A nanobody against a probable Brix domain protein

The starting design was a nanobody that sat with its CDR1 and CDR3 loops against a probable Brix domain-containing ribosomal biogenesis protein from Methanobrevibacter. Structures and outcomes here were all computed, and none was measured in an assay.

Target sequence: MLISTSRKPSQKTRKFCKNLAHATGSISVNRGKMNMRELLIKALEVEEYNLAIVNEIKGNPSRISFYSNKGKLLLTLIIGASEEKEKMNIAPSQLKIVSEVKELNILSEILDMDLVDNAESNYILISEDEDSLANINFINKFGDMNNFKINVKKILEVSND

Starting nanobody: QVQLVESGGGLVQSGDSLRLSCTASGRGFTTYSFGWYRQAPGKRRELVADIDTKGNTNYADSVKGRFTISRDNTKDTVYLQMNSLKPEDTAVYYCNAERRLLELDYWGKGTQVTVSS

Structure prediction before any mutation:
Amino acid sequence: MLISTSRKPSQKTRKFCKNLAHATGSISVNRGKMNMRELLIKALEVEEYNLAIVNEIKGNPSRISFYSNKGKLLLTLIIGASEEKEKMNIAPSQLKIVSEVKELNILSEILDMDLVDNAESNYILISEDEDSLANINFINKFGDMNNFKINVKKILEVSND
Amino acid sequence: QVQLVESGGGLVQSGDSLRLSCTASGRGFTTYSFGWYRQAPGKRRELVADIDTKGNTNYADSVKGRFTISRDNTKDTVYLQMNSLKPEDTAVYYCNAERRLLELDYWGKGTQVTVSS
């Protein structure tokens, strides 16, 4: 997956995109002056076949929109994120998803990751939350929870066409 | 992205059985629908059987009751069990993987099946 941003992103948003790219085996690129079409061409040049755009509110990463390689909007999430400068210790090529939140199971298809009932290490955990739709945590190859966490407040858009 | 490798093709006699295998490399095997296609010399490529992400199957009329498609999500492999083979089944058999949400599909290089009378 290619990951980019709105134009002129904050340092927080740049860091979020780098953490997300490292955690998922994706490629993060600076938006610069590229439009959507130019971003999709950039994705193909680096052999990535879908796109995520991170938008911010007041310098905080607040929205992720996922697109197909043809620019079809697949999913939009309203998010909050904690950012840490720690080593991920994730093997992205072997990453799986454990999900308690069926509405987010589409991320298995978007991220090219198998949905499994359980795992001991090296997985994404999508769990229920009392105050929001979900938490997305990253469990490293040693079975430890990474401090990089995504809180999903809401789903705005889901494509099932 | 996924790479597909077919195996198990060969020369057999009419009435024999063969099992084709399609092994996928890469992550996310369970996110694909799979199909077996075949192409005989001078003919168009045709669907033989498919299996979706939920395990639902579909077959061409010409192979119903003789062929069975299956998937093993622990081995990242799709199978085509071909029983009661006929000379008309002679073709190159191709594995196809599809991610409908992303509008992506992938093809193997194919494996030759030849059924002698």
């Amino acid at each position: 997956m290619l990951i980019s941003t709105s134009r002129k992103p904050s340092q927080k948003t740049r860091k979020f995109c780098k953490n997300l790219a490292h955690a998922t085996g994706s490629i993060s690129v600076n938006r610069g002056k590229m439009n959507m079409r130019e971003l999709l061409i950039k994705a193909l040049e680096v052999e990535e076949y879908n796109l995520a755009i991170v938008n911010e509110i007041k310098g905080n990463p607040s929205r992720i929109s996922f697109y197909s390689n043809k620019g079809k909007l697949l999913l939009t999430l309203i998010i909050g994120a904690s950012e840490e400068k720690e080593k991920m210790n994730i093997a992205p090529s072997q990453l799986k998803i454990v999900s308690e939140v069926k509405e987010l199971n589409i991320l298995s298809e978007i991220l090219d990751m198998d949905l499994v009932d359980n795992a001991e290490s090296n997985y994404i955990l999508i769990s229920e939350d009392e105050d929001s739709l979900a938490n997305i945590n990253f469990i490293n190859k040693f079975g430890d929870m990474n401090n990089f966490k995504i809180n999903v407040k809401k789903i705005l858009e889901v494509s099932n066409d | 992205q996924v790479q597909l490798v077919e195996s198990g093709g060969g020369l057999v006699q009419s009435g024999d059985s063969l099992r084709l295998s399609c092994t996928a490399s890469g992550r996310g095997f369970t996110t694909y629908s799979f199909g077996w296609y075949r192409q005989a010399p001078g003919k168009r490529r045709e669907l033989v059987a498919d299996i979706d992400t939920k395990g639902n199957t579909n077959y061409a009329d010409s192979v119903k009751g003789r062929f069975t498609i299956s998937r093993d999500n622990t081995k990242d492999t799709v199978y085509l069990q071909m029983n009661s083979l006929k000379p008309e089944d002679t073709a190159v058999y191709y594995c196809n993987a599809e991610r409908r949400l992303l509008e992506l599909d992938y093809w193997g290089k194919g494996t030759q099946v030849t059924v002698s009378s």

Numbering runs sequentially along each chain, without an antibody scheme. In CDR1, Arg27, Phe29 and Thr30 hydrogen-bonded to the target, notably along its loop from Asp112 to Asp114. In CDR3, Arg99 formed a salt bridge with the target's Asp112, while three leucines, at 101, 102 and 104, lay against neighbouring surface. Each round edited the nanobody and was compared with the baseline, the best design up to then.

Round 1. R99A/L101F changed two CDR3 residues. Arg99 had paired with the target's Asp112 and hydrogen-bonded to the Glu109 backbone, while Leu101 had rested on the target's Leu74, Ile106 and Glu109. The predicted verdict was greatly reduced binding, and no reliable pose emerged. The missing charge, the bulkier ring or both could have been responsible.

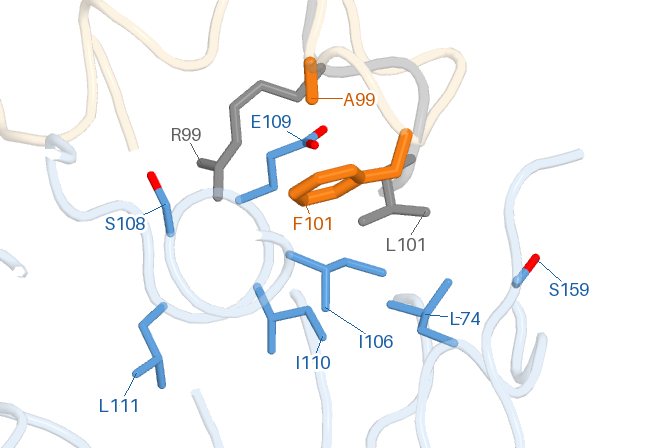
R99A/L101F laid onto the earlier pose near the target's Leu74, Ile106 and Glu109, with old side chains gray, new ones orange and target residues blue. Each close-up shows one of several predicted models, with close polar atoms joined by dashes; some don't hold up in repeat predictions, and the text doesn't count them.

Round 2. G28A added a methyl group in CDR1, where glycine had grazed the target's Asp112, Met113 and Asp114. There was reason to expect weaker binding. Ala28 settled against Asp112 and Met113, and neighbouring Arg27 gained a salt bridge to Asp112 but lost its Met113 contact and its hydrogen bonds to the target backbone at Thr24 and Leu111. That rearrangement may have cost more than the methyl gained.

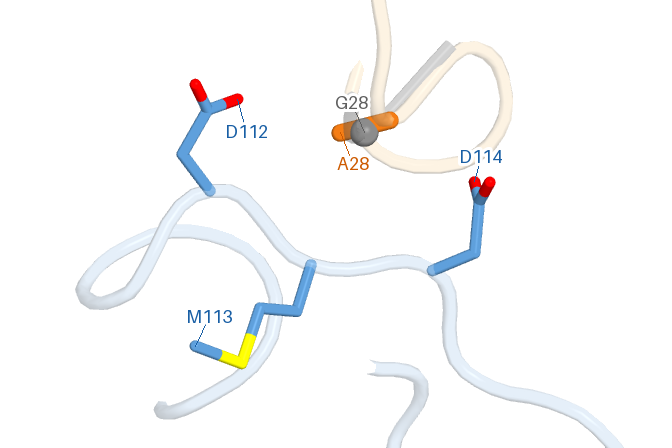
G28A beside the target's Asp112, Met113 and Asp114.

Round 3. L101Y put a phenol ring in place of the leucine lying on the target's Leu74, Ile106 and Glu109. With it introduced, predicted affinity fell. Tyr101 exchanged Leu74 for Asn105, and the CDR3 backbone gained hydrogen bonds to Glu109, while Arg27 lost three to the target backbone. The ring apparently did not fit the leucine's site and shifted the binder.

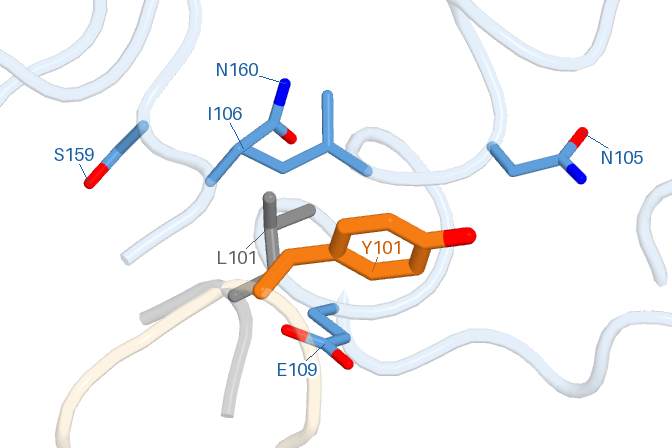
L101Y by the target's Asn105, Ile106 and Glu109, with the old binder laid onto the new pose.

Round 4. L101H offered the same target patch, around Leu74 and Ile106, a smaller ring. The computed verdict was much weaker binding, with no dependable placement of the nanobody. A polar imidazole was probably a poor substitute for leucine against those hydrocarbon side chains.

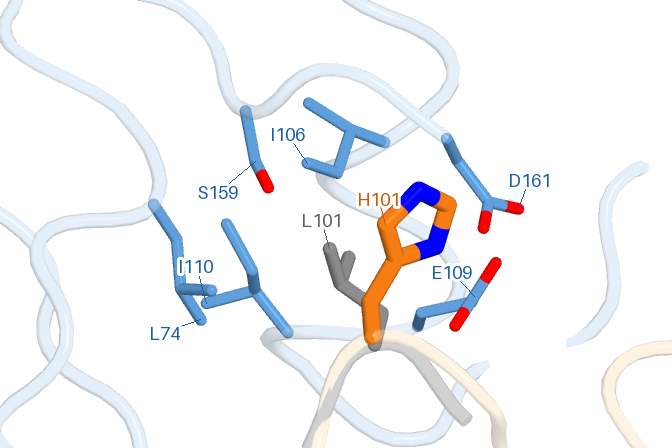
L101H with the target's Leu74, Ile106 and Glu109.

Round 5. Y32H replaced a CDR1 tyrosine that had only brushed the target's Asp112. There was reason to expect far weaker binding, and the pose became uncertain. So faint a contact did not explain the loss, though the tyrosine may have supported the binder's own loops.

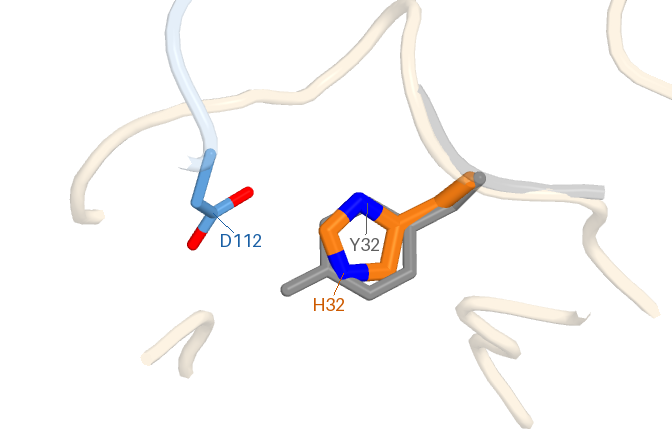
Y32H near the target's Asp112.

Round 6. T31A trimmed a CDR1 threonine that had lightly touched the target's Ser108, Glu109 and residues 112 to 114. With alanine there, predicted affinity dropped steeply, and no trustworthy pose was found. Threonine's hydroxyl and branched shape perhaps helped seat CDR1 between the target's helix and loop.

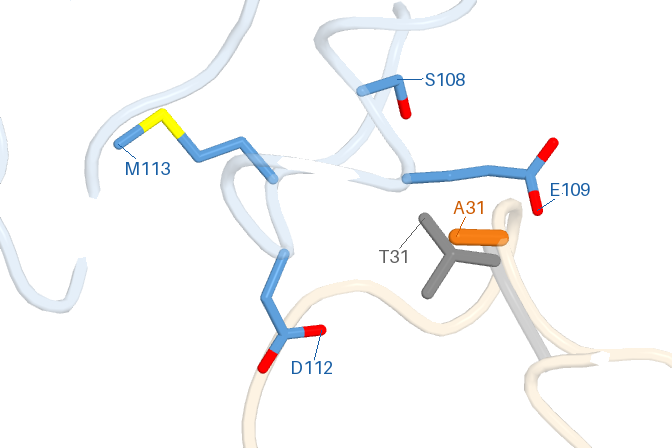
T31A facing the target's Ser108, Glu109, Asp112 and Met113.

Round 7. R100K exchanged one positive residue for another at a CDR3 position with no lasting target contact. The predicted verdict was improved binding, and this design became the baseline. Lys100 made no lasting contact either, so the contacts left the gain unexplained.

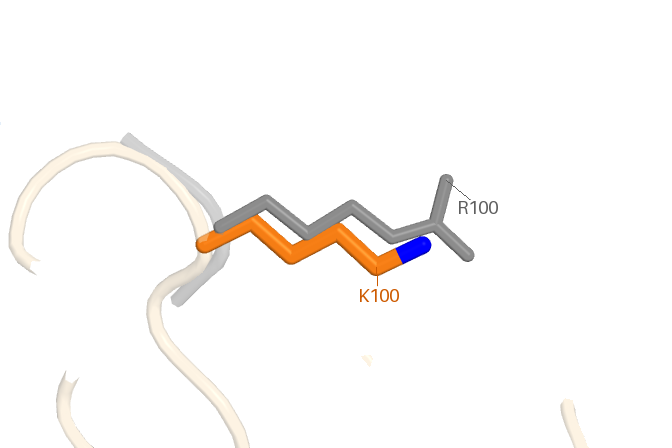
R100K, with no target residue close enough to be drawn.

Round 8. G28A/D105S combined an edit at the glycine skimming the target's 112 to 114 loop with removal of a CDR3 charge that had no regular partner on the target. There was reason to expect a weaker interaction. Ala28 again met Asp112 and Met113, and Ser105 stayed clear. Despite small gains elsewhere, Arg27 lost the target's Met113 and Leu104 lost its Asn69. Round 2 suggested that the alanine contributed to the decline.

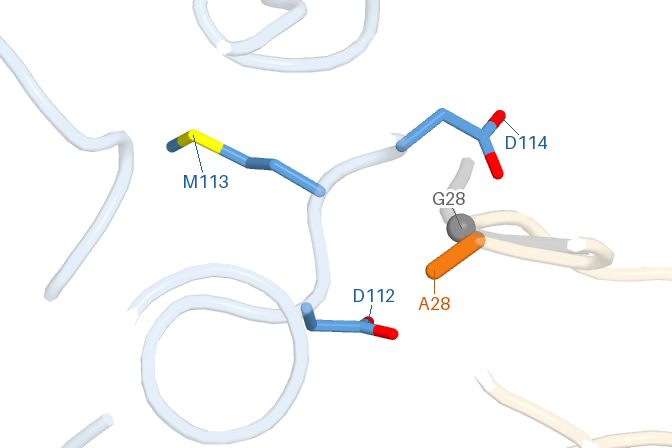
G28A alongside the target's Asp112, Met113 and Asp114.

Round 9. L101V/L104I replaced two leucines with beta-branched residues. Leu101 had covered the target's Leu74, Ile106 and Glu109, and Leu104 its Tyr49 and Asn69. With both introduced, modelled affinity fell. Val101 kept all three partners, while Ile104 kept only Tyr49. Valine's shorter reach or the lost Asn69 contact might have mattered.

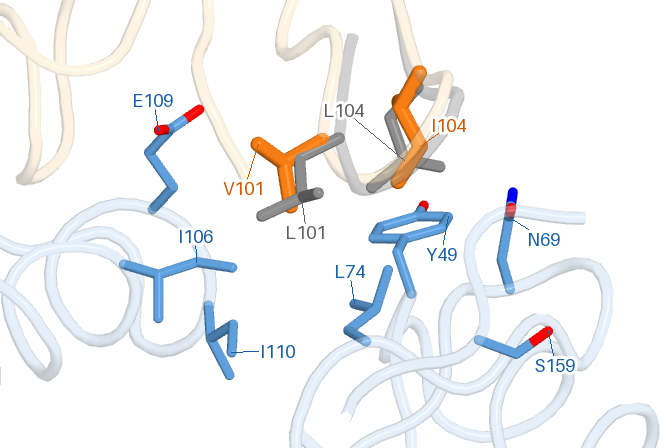
L101V/L104I with the target's Tyr49, Asn69, Leu74, Ile106 and Glu109.

Round 10. E98K/L101V reversed a CDR3 charge that had no persistent target contact and shortened the leucine over the target's Leu74 and Ile106. The computed verdict was reduced binding. Lys98 found no partner, and Val101 retained the leucine's neighbours. Valine may have filled the site less snugly, but the charge reversal could not be ruled out.

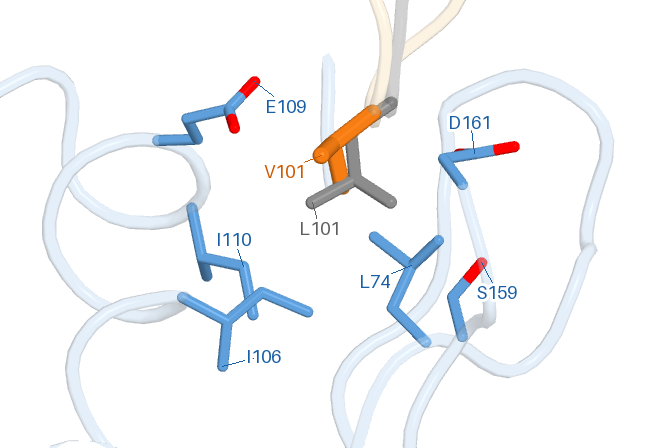
L101V against the target's Leu74, Ile106 and Glu109.

Round 11. G28A was tried alone on the Lys100 baseline, again replacing the glycine that grazed the target's 112 to 114 loop. There was reason to expect weaker binding. Ala28 leaned on Asp112 and Met113, and the binder added contacts with the target's Ser108 and Glu109. However, Arg27 let go of Thr24 and Met113, and Leu104 of Asn69. As in round 2, the methyl seemed to disturb its neighbours.

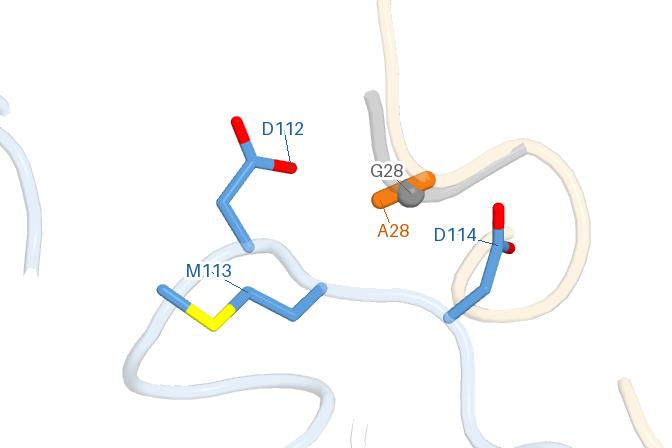
G28A next to the target's Asp112, Met113 and Asp114.

Round 12. S33T/D105S altered one residue in CDR1 and one in CDR3, neither in sustained contact with the target. With the pair introduced, predicted affinity declined. Neither new residue gained a partner, and Leu104 lost the target's Asn69. Any effect was probably indirect, through loop shape.

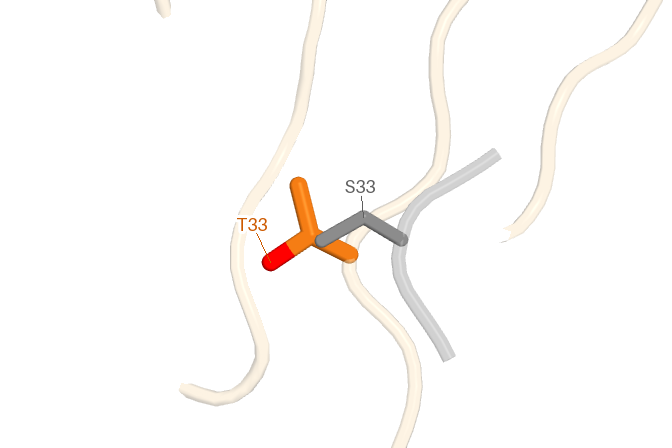
S33T, with no target residue near enough to be drawn.

Round 13. L101T put a small, hydroxyl-bearing residue where leucine had met the target's Leu74, Ile106 and Glu109. The predicted verdict was sharply reduced binding. Thr101 hydrogen-bonded to Glu109 and still touched Ile106, but no longer reached Leu74. A polar bond apparently could not replace hydrophobic coverage here.

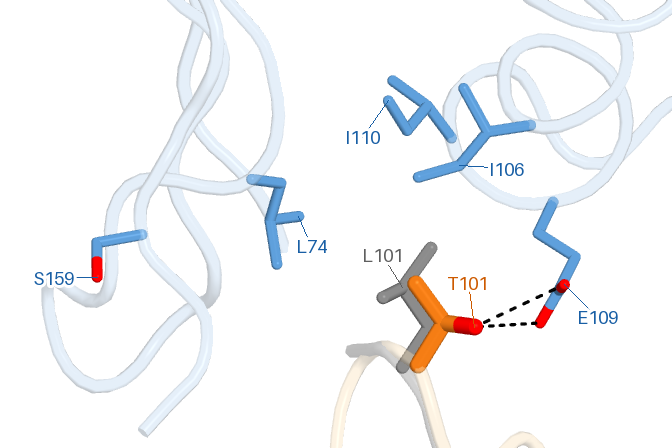
L101T among the target's Leu74, Ile106 and Glu109.

Round 14. G28A/L104E changed the glycine beside the target's 112 to 114 loop and the leucine on its Tyr49 and Asn69. There was reason to expect stronger binding, and both edits joined Lys100 in the baseline. Glu104 hydrogen-bonded to Tyr49 while still lying against it, and Ala28 met Asp112 and Met113. Arg27 shed some contacts, but Thr30 and Leu101 gained hydrogen bonds to the target's Leu115 and Lys72, and Thr31 reached its Ser108. Because G28A alone had lowered predicted binding, the glutamate probably drove the gain, on its own or through the combination. A carboxylate is a good acceptor for a tyrosine hydroxyl.

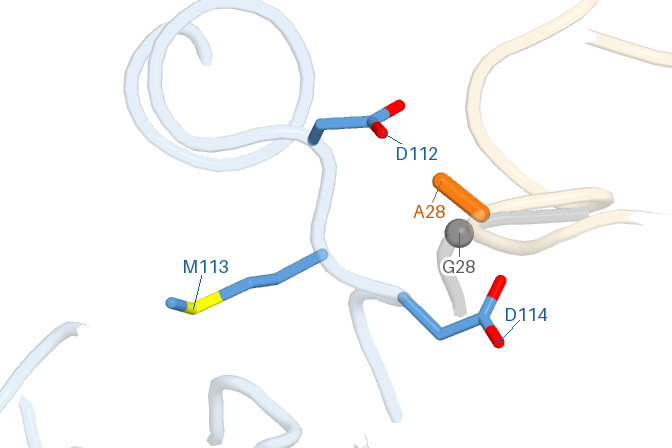
G28A with the target's Asp112, Met113 and Asp114.

Round 15. L101V/E104I replaced the leucine on the target's Leu74, Ile106 and Glu109 together with the glutamate bonded to its Tyr49. With these introduced, computed affinity fell a long way. Val101 kept those three neighbours but lost the backbone bond to Lys72. Ile104 touched Tyr49 and Asn69 without a hydrogen bond, and CDR1 lost bonds to the target's Asp114 and Leu115. The missing polar links were a plausible cause, though neither edit could be singled out.

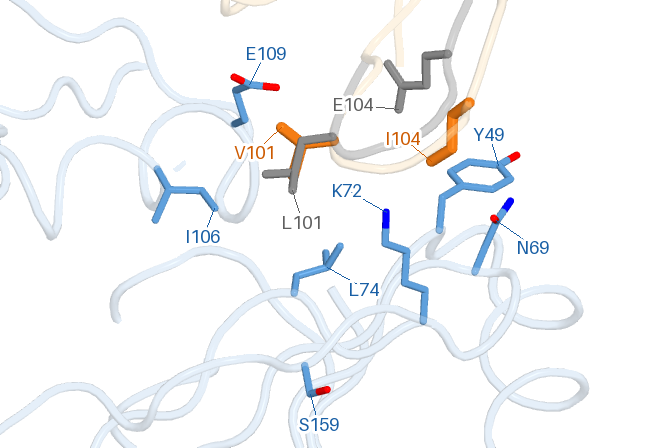
L101V/E104I near the target's Tyr49, Asn69, Lys72, Leu74 and Ile106.

Round 16. E104W swapped the glutamate bonded to the target's Tyr49 for a large aromatic residue. The predicted verdict was greatly reduced binding. Trp104 spread across Leu44, Tyr49 and Asn69 but made no hydrogen bond, and CDR1 gave up the same bonds as in round 15. This single edit suggested that the polar link to Tyr49 mattered more than added surface, and helped position the whole binder.

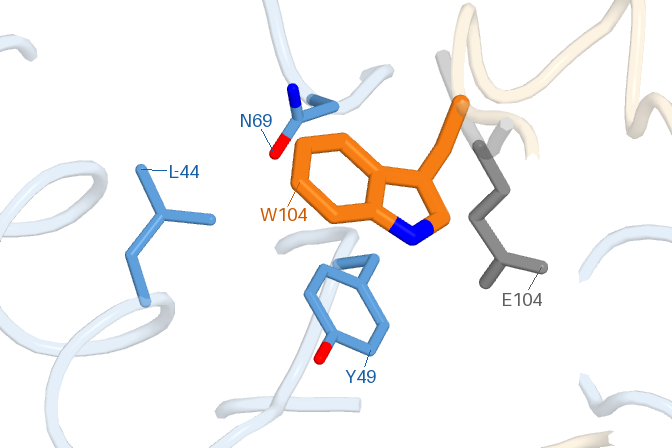
E104W by the target's Leu44, Tyr49 and Asn69, with the old binder laid onto the new pose.

Round 17. Y106F removed the hydroxyl from a CDR3 tyrosine that had just grazed the target's Tyr49. There was reason to expect binding neither stronger nor weaker, and the baseline kept its tyrosine. Phe106 had no consistent target contact, so the hydroxyl had probably contributed little.

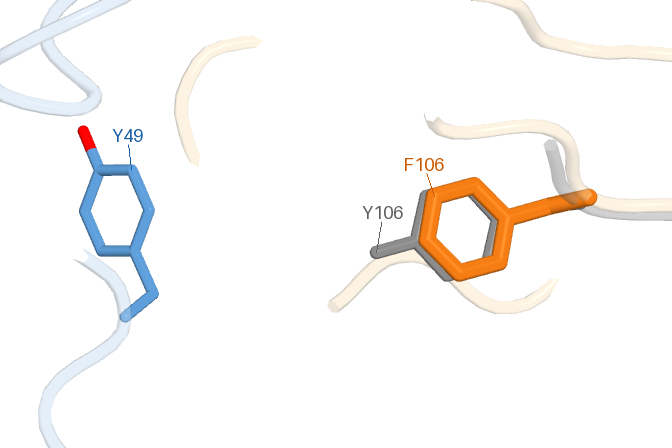
Y106F near the target's Tyr49.

Round 18. R99H/L101Y replaced the arginine paired with the target's Asp112 and the leucine that contacted its Lys72, Leu74, Ile106 and Glu109. With both introduced, predicted affinity fell heavily, leaving no credible pose. Tyrosine alone had been unfavorable in round 3, and a shorter, mostly neutral histidine was unlikely to preserve the salt bridge.

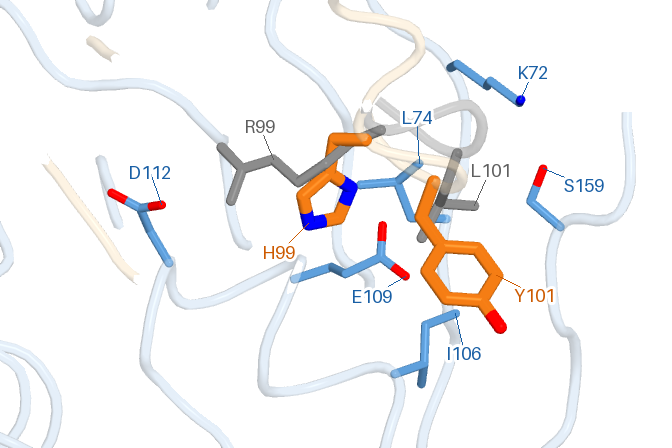
R99H/L101Y laid onto the earlier pose near the target's Lys72, Leu74, Ile106, Glu109 and Asp112.

The best design overall came from round 14 and carried G28A/R100K/L104E. It was predicted to bind far better than the start, with moderate confidence in its modelled interface.

Final nanobody: QVQLVESGGGLVQSGDSLRLSCTASGRAFTTYSFGWYRQAPGKRRELVADIDTKGNTNYADSVKGRFTISRDNTKDTVYLQMNSLKPEDTAVYYCNAERKLLEEDYWGKGTQVTVSS

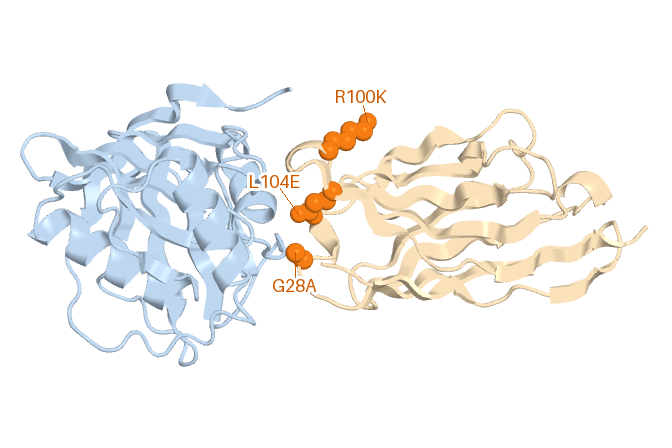
The final complex, with the target pale blue, the binder pale orange and the side chains that differ from the start as orange spheres.

The predictions favored a binder that met three parts of this target. At the acidic loop bearing Asp112 and Asp114, they favored positive charge from the binder's Arg27 and Arg99, with hydrogen bonds from Thr30 and the Phe29 backbone, although Arg99 was never edited alone. Over the target's Leu74 and Ile106, they favored an aliphatic side chain of leucine's length at position 101. At the target's Tyr49, they favored a hydrogen-bond acceptor, glutamate, at position 104. They also preferred Thr31, Tyr32 and Lys100, for reasons the contacts did not settle.

The choices to avoid, by the same predictions, were rings or short polar residues at 101, hydrophobic replacements for Glu104, and alanine at 28 without that glutamate. Every design with valine at 101 or without Arg99 also fared worse, though always alongside another edit.